Editing a helical minibinder against a MORN repeat protein

Target, a MORN repeat variant from Mobiluncus mulieris (possibly one domain of it): MSSKWPNGIPTKKTVKQAETVLTVFFYPTGGLWRKEYRNKNGELHRTDGPALVVWHPNNQVWLHKYYFHGNLHREGGPAIIEYDENGSLERSEYYRHGCVVDPPETAMFVA

Starting binder, 64 residues: MRRDRQEEERELEREMDEMIRAIFEQFRDGAISSREMILAFRRIRRYFRRRRRELARARARARR

A model of the two together, with the target as the first chain:
């Protein structure tokens, strides 16, 4: 993919940070498509938020994924959260160190 | 032994990225409008929602 859309909008932008490299990708309309945070080995990785964020074309959040050194992982909530174009939750899945786990005990109690 | 759910997720994401890139190329080539691109994204999302449901049912059958 070339570095720019035909209208001159960049297809992506890379920002180096302390422990990660952030890559921001754009739709041809100029809106955010996705953000990827990666460690020095090129693995998705972030400790203070989702390492992968994806947006719908209407600028609503589509997807959050939390990674620790290349593995889906989150201790305080679901590691994968997906939303529809209206912001409604469509999917959530819990992972610890790359392994799917059950939701918190409260969720299992009610069904 | 247990299947790698994370690797399954990675494969689905790679497939979706390929389909999205194809849509972007069609837009870049002028073959589709911005509106058509938005509709294509909705079709892709619907397709993967169905795909995930099918895989989950297959896993449940294999585990039981």
């Amino acid at each position: 993919m070339s570095s720019k859309w035909p209208n001159g909008i960049p297809t992506k932008k890379t920002v180096k940070q302390a422990e990660t490299v952030l890559t921001v990708f754009f739709y041809p309309t100029g809106g955010l498509w996705r953000k990827e945070y990666r460690n020095k080995n090129g693995e998705l990785h972030r400790t203070d938020g989702p390492a992968l964020v994806v947006w719908h074309p209407n600028n609503q959040v589509w997807l959050h994924k939390y990674y620790f050194h290349g593995n889906l992982h989150r201790e305080g909530g679901p590691a994968i959260i997906e939303y529809d174009e209206n912001g409604s939750l469509e999917r959530s899945e819990y992972y610890r160190h790359g392994c799917v786990v059950d939701p918190p005990e409260t969720a299992m109690f009610v069904a | 032994m247990r299947r790698d759910r994370q690797e399954e997720e990675r494969e689905l994401e790679r497939e979706m990225d390929e389909m999205i890139r194809a849509i972007f190329e069609q837009f870049r080539d002028g073959a589709i409008s911005s509106r058509e691109m938005i509709l294509a994204f909705r079709r892709i999302r619907r397709y993967f929602r169905r795909r995930r449901r099918e895989l989950a049912r297959a896993r449940a059958r294999a585990r039981r």

The site was a run of target strands and their adjoining loops. It mixed aromatic residues (W5, Y27, W33, W62) with basic ones (R34, K65, R91) and acidic ones (E85, E90, E93), and the binder laid two helices across it. Each variant was made from the template, meaning the best design so far, and compared with it. All structures here, and every gain, loss or tie, were computed rather than measured.

1. R5M replaced a helix 1 arginine that formed a salt bridge with target E93 and packed on V100. Versus the template, it was predicted to bind far worse. Methionine still touched V100 but could not pair with E93, which probably explained the loss. The starting design remained the template.

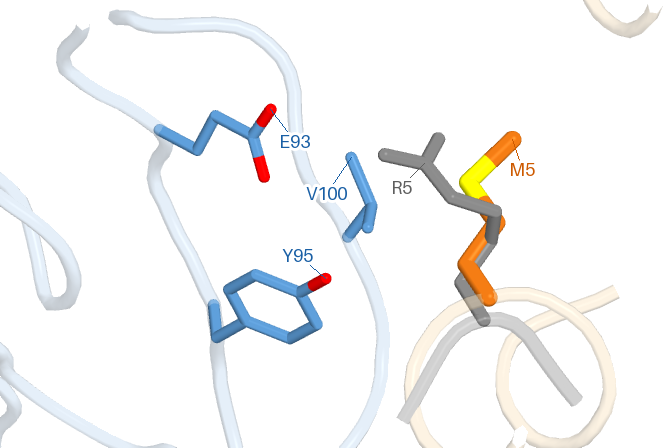
R5M near target E93, Y95 and V100, with the old side chain gray, the new one orange and target residues blue. Throughout, dashed lines are the polar contacts of just the one model drawn; the text counts only contacts that most of the models share.

2. R42K changed a helix 2 arginine that lay against target E85 and paired with its charge. The model said the interface was about as strong as before. The shorter lysine only grazed E85, suggesting that this salt bridge was dispensable. The edit was not kept.

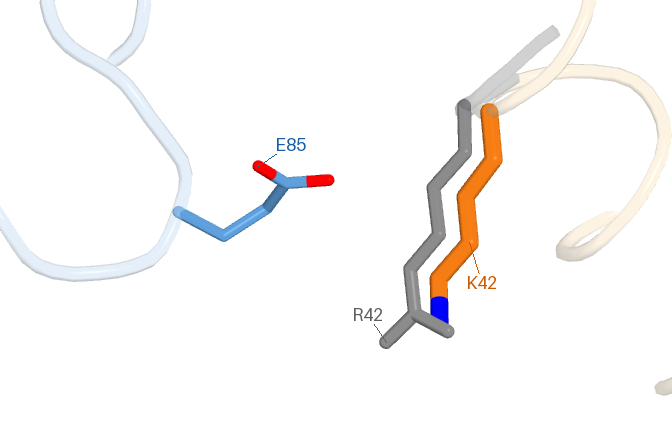
R42K beside target E85.

3. Q26E altered a helix 1 glutamine with no lasting target contact. The variant was predicted to be about as able to bind as the template. Glutamate made no contact either, so the added charge presumably sat too far away to matter. The template stayed.

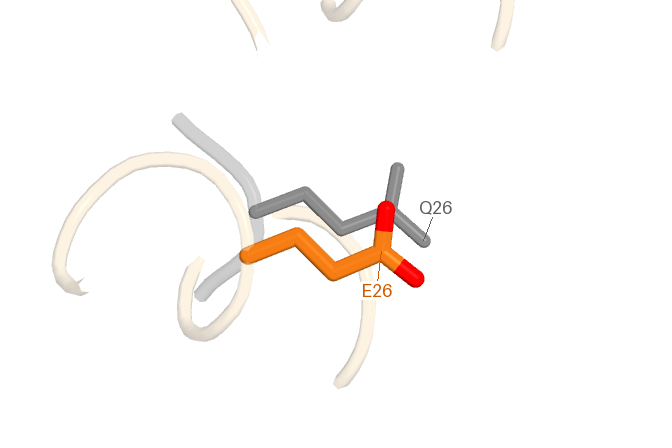
Q26E, with no target residue near enough to draw.

4. M16R replaced a helix 1 methionine resting on target W62. With this edit, predicted binding was enhanced. Arginine kept the W62 contact but came near the like-charged target R34, so the contacts did not readily explain the gain. Its flat, charged end may have suited the tryptophan ring. This variant became the template.

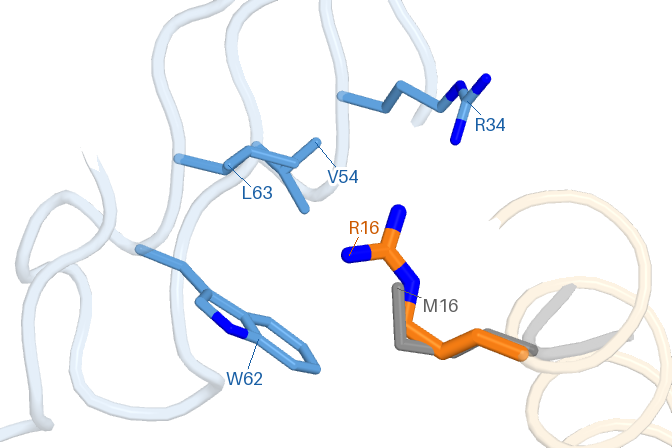
M16R among target R34, V54, W62 and L63.

5. E13Y and R49K came together. On helix 1, E13 had packed and paired with target K65, while on helix 2, R49 had paired with target E90. In the model, the binder became much worse at binding. No reliable pose emerged, so there were no new contacts to read. Losing the acid beside K65 was a plausible cause, but this variant alone could not separate the edits. Both were dropped.

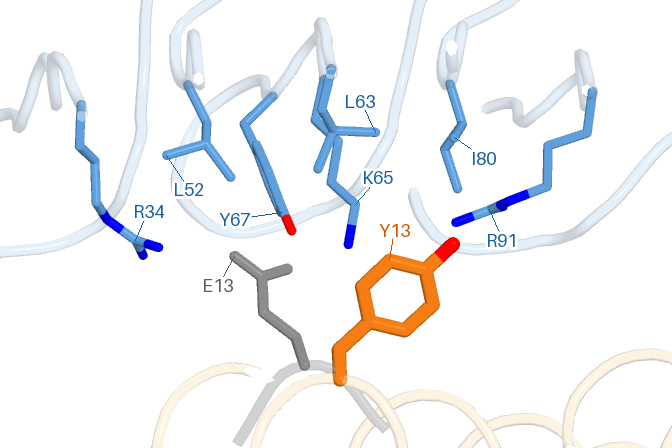
E13Y near target K65, I80 and R91, with the variant laid onto the earlier design's pose.

6. R49K alone changed the arginine that paired with target E90. Versus the template, it was predicted to bind about equally well. Lysine preserved the salt bridge, so either positive side chain seemed adequate, which pointed to E13Y as the trouble in variant 5. The template was unchanged.

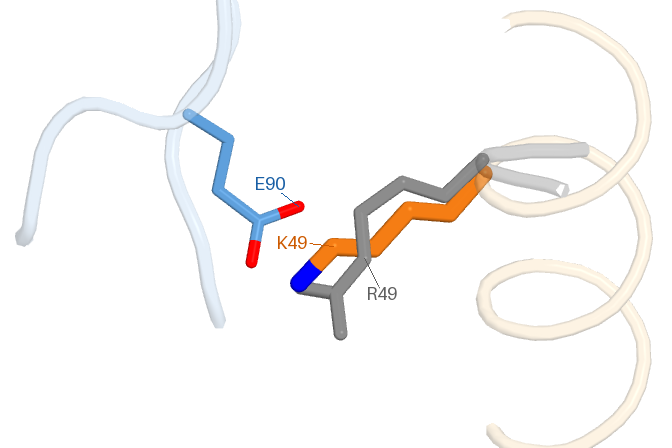
R49K beside target E90.

7. R5P and R10D both fell in helix 1, where R5 had engaged target E93 and V100, and R10 had hydrogen bonded to the backbone of target G70. The model said the pair weakened the interface. P5 touched V100 without the salt bridge, D10 bonded to target Y67 instead, and binder F41 lost contact with target W62. The missing E93 pairing was a likely contributor. Neither edit was kept.

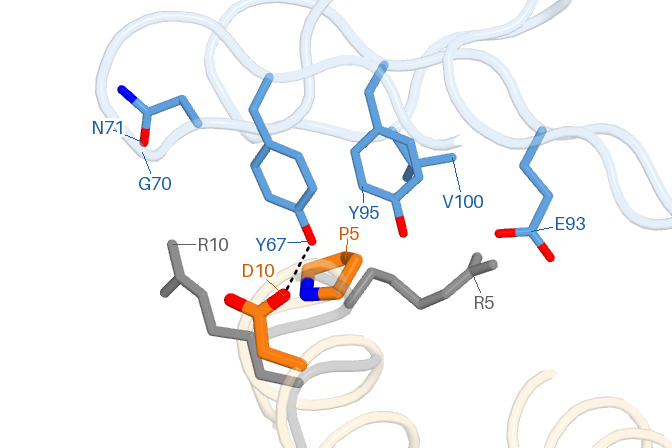
R5P and R10D with target Y67, G70, E93 and V100.

8. R5F and R42N removed the arginines paired with target E93 and E85, respectively. The variant was predicted to be far less able to bind. F5 still lay on target V100, while N42 had no stable contact. Given variants 1 and 2, the lost E93 pairing looked the likelier cause, though asparagine also removed a charge that lysine had retained. The template stayed.

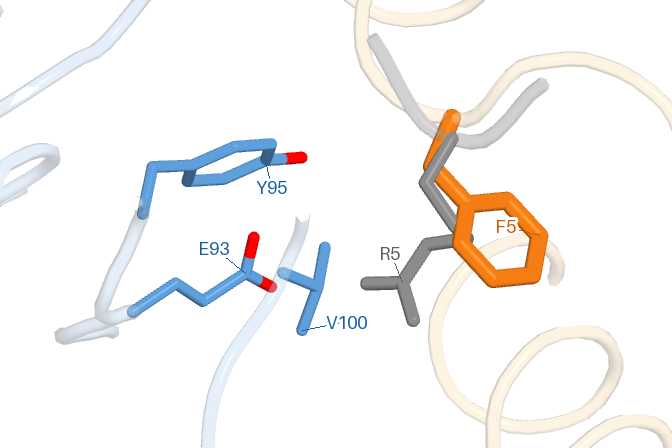
R5F near target E93, Y95 and V100.

9. R28K was combined with R49K. R28, on helix 1, had lain against target W5 and P6, and R49 had paired with target E90. Predicted binding was essentially unaffected. K28 kept W5 but not P6, and K49 kept its salt bridge. Lysine's long, charged side chain apparently did enough at both positions. Neither edit was carried forward.

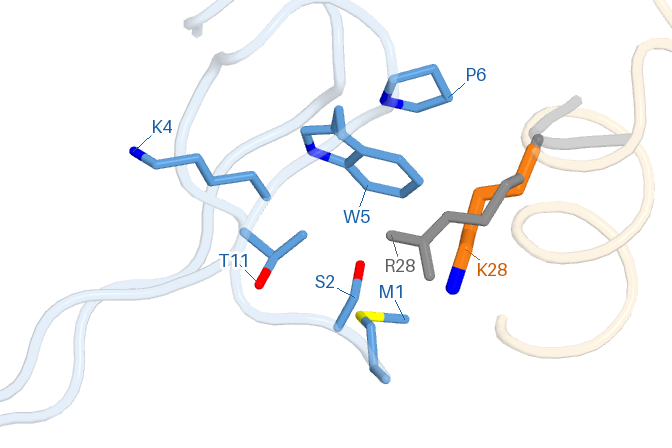
R28K near target W5 and P6.

10. R5P alone removed the arginine that contacted target E93 and V100. In the model, it left the binder worse at binding. Proline touched target Y95 and V100, and this edit could by itself account for variant 7. Every replacement at position 5 had lost the E93 salt bridge, though the contacts did not explain why proline cost less than methionine. It was dropped.

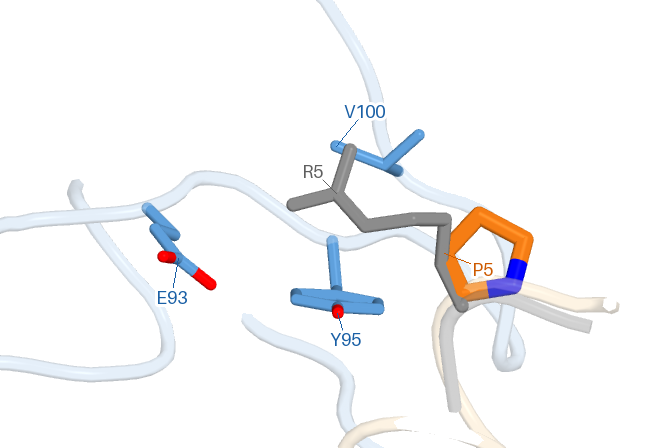
R5P near target E93, Y95 and V100.

11. F24Y came with R28K. F24, on helix 1, had nestled among target W5, Y27, P28 and W33, and R28 had touched target W5 and P6. Versus the template, the pair was predicted to bind far worse. Y24 kept the same neighbors and K28 kept W5, but binder R16 and F41 both lost target W62. Since R28K had been tolerated in variant 9, suspicion fell on the tyrosine hydroxyl, perhaps a poor fit in this largely nonpolar patch. The template stayed.

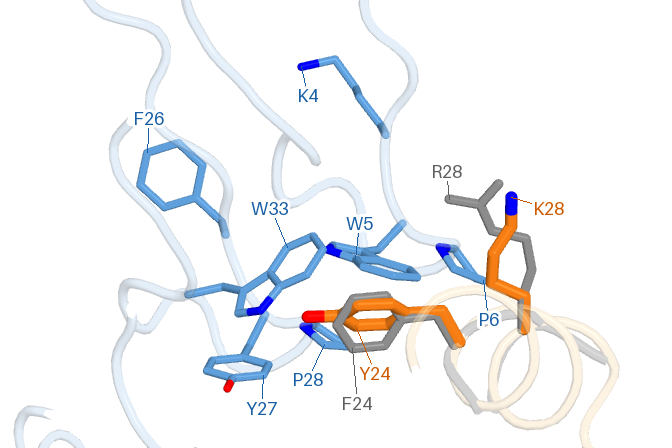
F24Y and R28K with target W5, P6, Y27, P28 and W33.

12. R16Y was paired with I38E. R16 had rested on target W62 near R34, and I38, on helix 2, had touched target P57. The model said the pair strengthened the interface. Y16 hydrogen bonded to target W62 and E82 and packed on E82, while E38 still touched P57. The pose shifted: binder Q6 left target N71 and L72 for C99 and V100, and binder R5 gave up E93. New hydrogen bonds and relief of the charge repulsion with R34 could explain the gain, but neither edit was tested alone. This variant became the template.

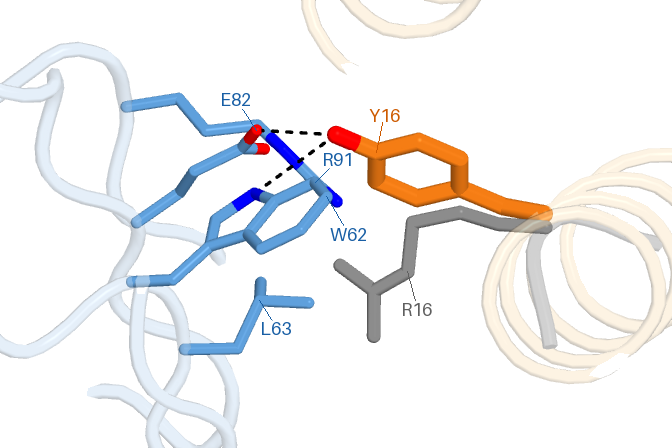
R16Y with target W62, L63, E82 and R91, the old binder laid onto the new pose.

13. D17N and L39E changed a helix 1 aspartate paired with target R34 and a helix 2 leucine with no regular target contact. The variant was predicted to be much less able to bind. N17 hardly reached R34, E39 made no stable contact, and the start of helix 1 slid back toward its earlier partners. The broken salt bridge was the likelier cause, though L39E could have contributed. Both were dropped.

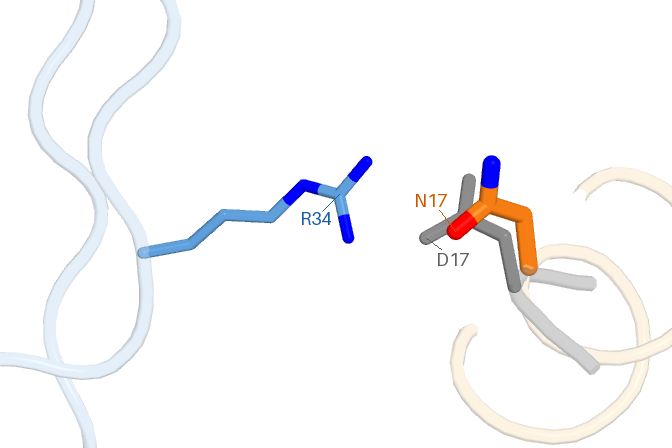
D17N beside target R34, the old binder laid onto the new pose.

14. Y16R and M19G both fell in helix 1. Y16 had hydrogen bonded to target W62 and E82, whereas M19 had no persistent target contact. With these edits, predicted binding was sharply diminished. R16 lay on W62 near the like-charged target K65, G19 made no contact, and the pose shifted. Losing tyrosine's bonds may have hurt, but glycine also tends to destabilize helices, so the blame could not be assigned. The template stayed.

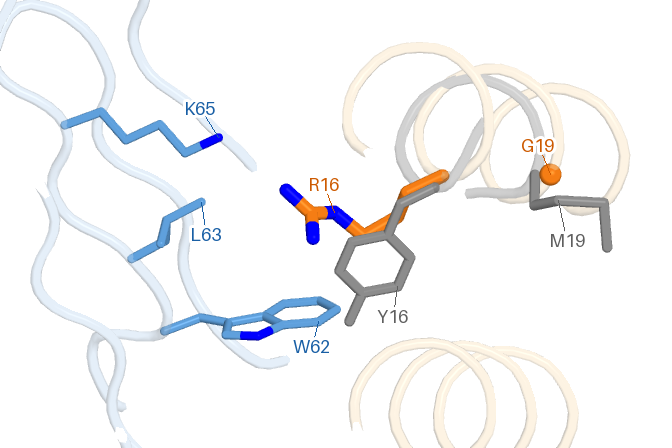
Y16R and M19G with target W62, L63 and K65, the old binder laid onto the new pose.

15. F41M and R45Q edited helix 2. F41 had packed on target P57 and W62, and R45 had lain on target H56 and W62 while pairing with E85. In the model, the binder became far worse at binding. The pose shifted, M41 moved to target Y27, and Q45 bonded to H56 and touched W62 but had no salt bridge. The missing ring, the missing charge or both could have been responsible. Neither edit was kept.

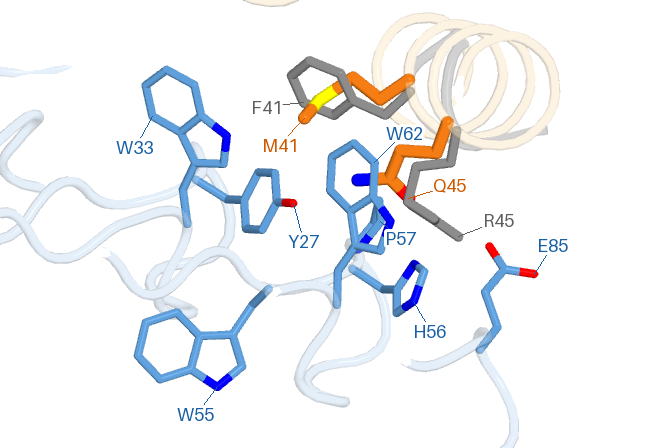
R45Q and F41M with target Y27, H56, P57, W62 and E85, the old binder laid onto the new pose.

16. E13Y was combined with R45M. In this template, E13 paired with target K65 and R91 and packed on I80, near E93, while R45 contacted target H56, W62 and E85. Versus the template, the variant was predicted to bind far worse. As in variant 5, no trustworthy pose was found. That again suggested that a bulky neutral ring could not replace the acid at 13, and it left the effect of R45M unresolved. The template stayed.

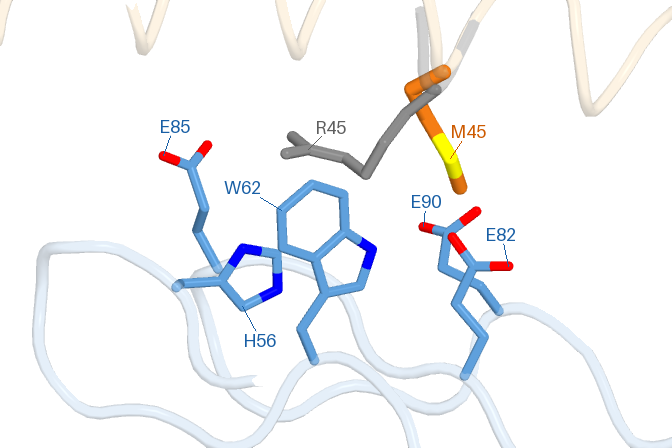
R45M near target H56, W62 and E85, with the variant laid onto the earlier design's pose.

17. D17N alone neutralized the aspartate paired with target R34. The model said it greatly weakened the interface. Asparagine still hydrogen bonded to R34, but the pose shifted and binder Q6 and E9 lost target V100. Because the two side chains are nearly the same shape, the charge itself seemed to matter, and this edit was enough to account for variant 13. It was dropped.

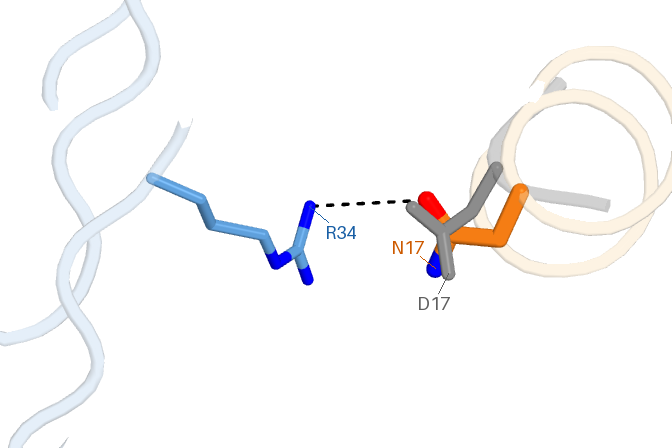
D17N beside target R34, the old binder laid onto the new pose.

18. Y16G came with R52Y. Y16 had bonded to target W62 and E82, and R52, on helix 2, had paired with target E82 while lying against the like-charged R91. The variant was predicted to be far less able to bind. G16 lost its hold on the target, Y52 kept only the R91 packing, and the pose shifted. Both edits removed a contact with E82, and glycine may also have loosened helix 1, so neither could be singled out. The template stayed.

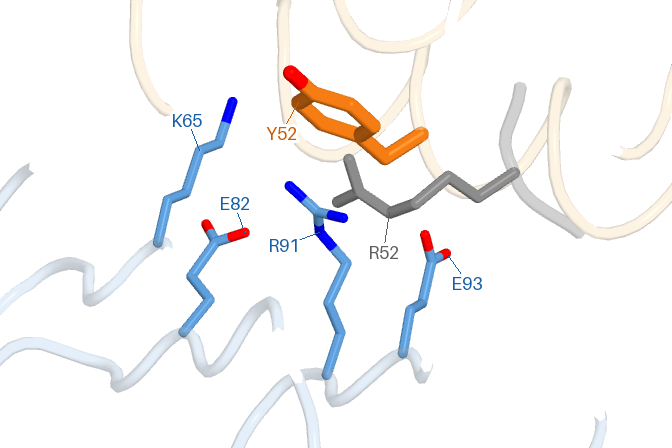
R52Y with target K65, E82, R91 and E93.

The best design overall was variant 12, which differed from the start by M16Y (by way of arginine) and I38E. It had a confidently modelled interface and was predicted to bind far better than the starting binder.

Final sequence: MRRDRQEEERELEREYDEMIRAIFEQFRDGAISSREMELAFRRIRRYFRRRRRELARARARARR

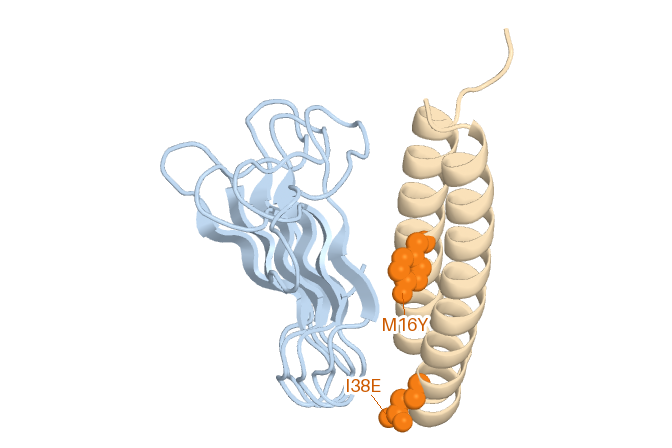
The whole final complex, with the target pale blue, the binder pale orange and side chains that differ from the start as orange spheres.

For this target, the predictions favored acidic binder residues facing its basic ones: aspartate at 17 against R34, the clearest case, and probably glutamate at 13 against K65 and R91. They favored phenylalanine at 24 in the target's W5, Y27 and W33 patch, and tyrosine at 16 reaching target W62 and E82, though both conclusions came from paired edits. On helix 2, they supported keeping F41 and R45 over target W62, and less directly R52 beside target E82, none of which was tested alone. Arginine at 5 mattered in the earlier pose, where it reached target E93, but the final pose did without that bridge.

Lysine was tolerated at binder positions 28, 42 and 49, as was glutamate at 26, all without predicted gain. The predictions argued against neutralizing D17 and, less directly, against tyrosine at 13 or 24 and glycine within helix 1.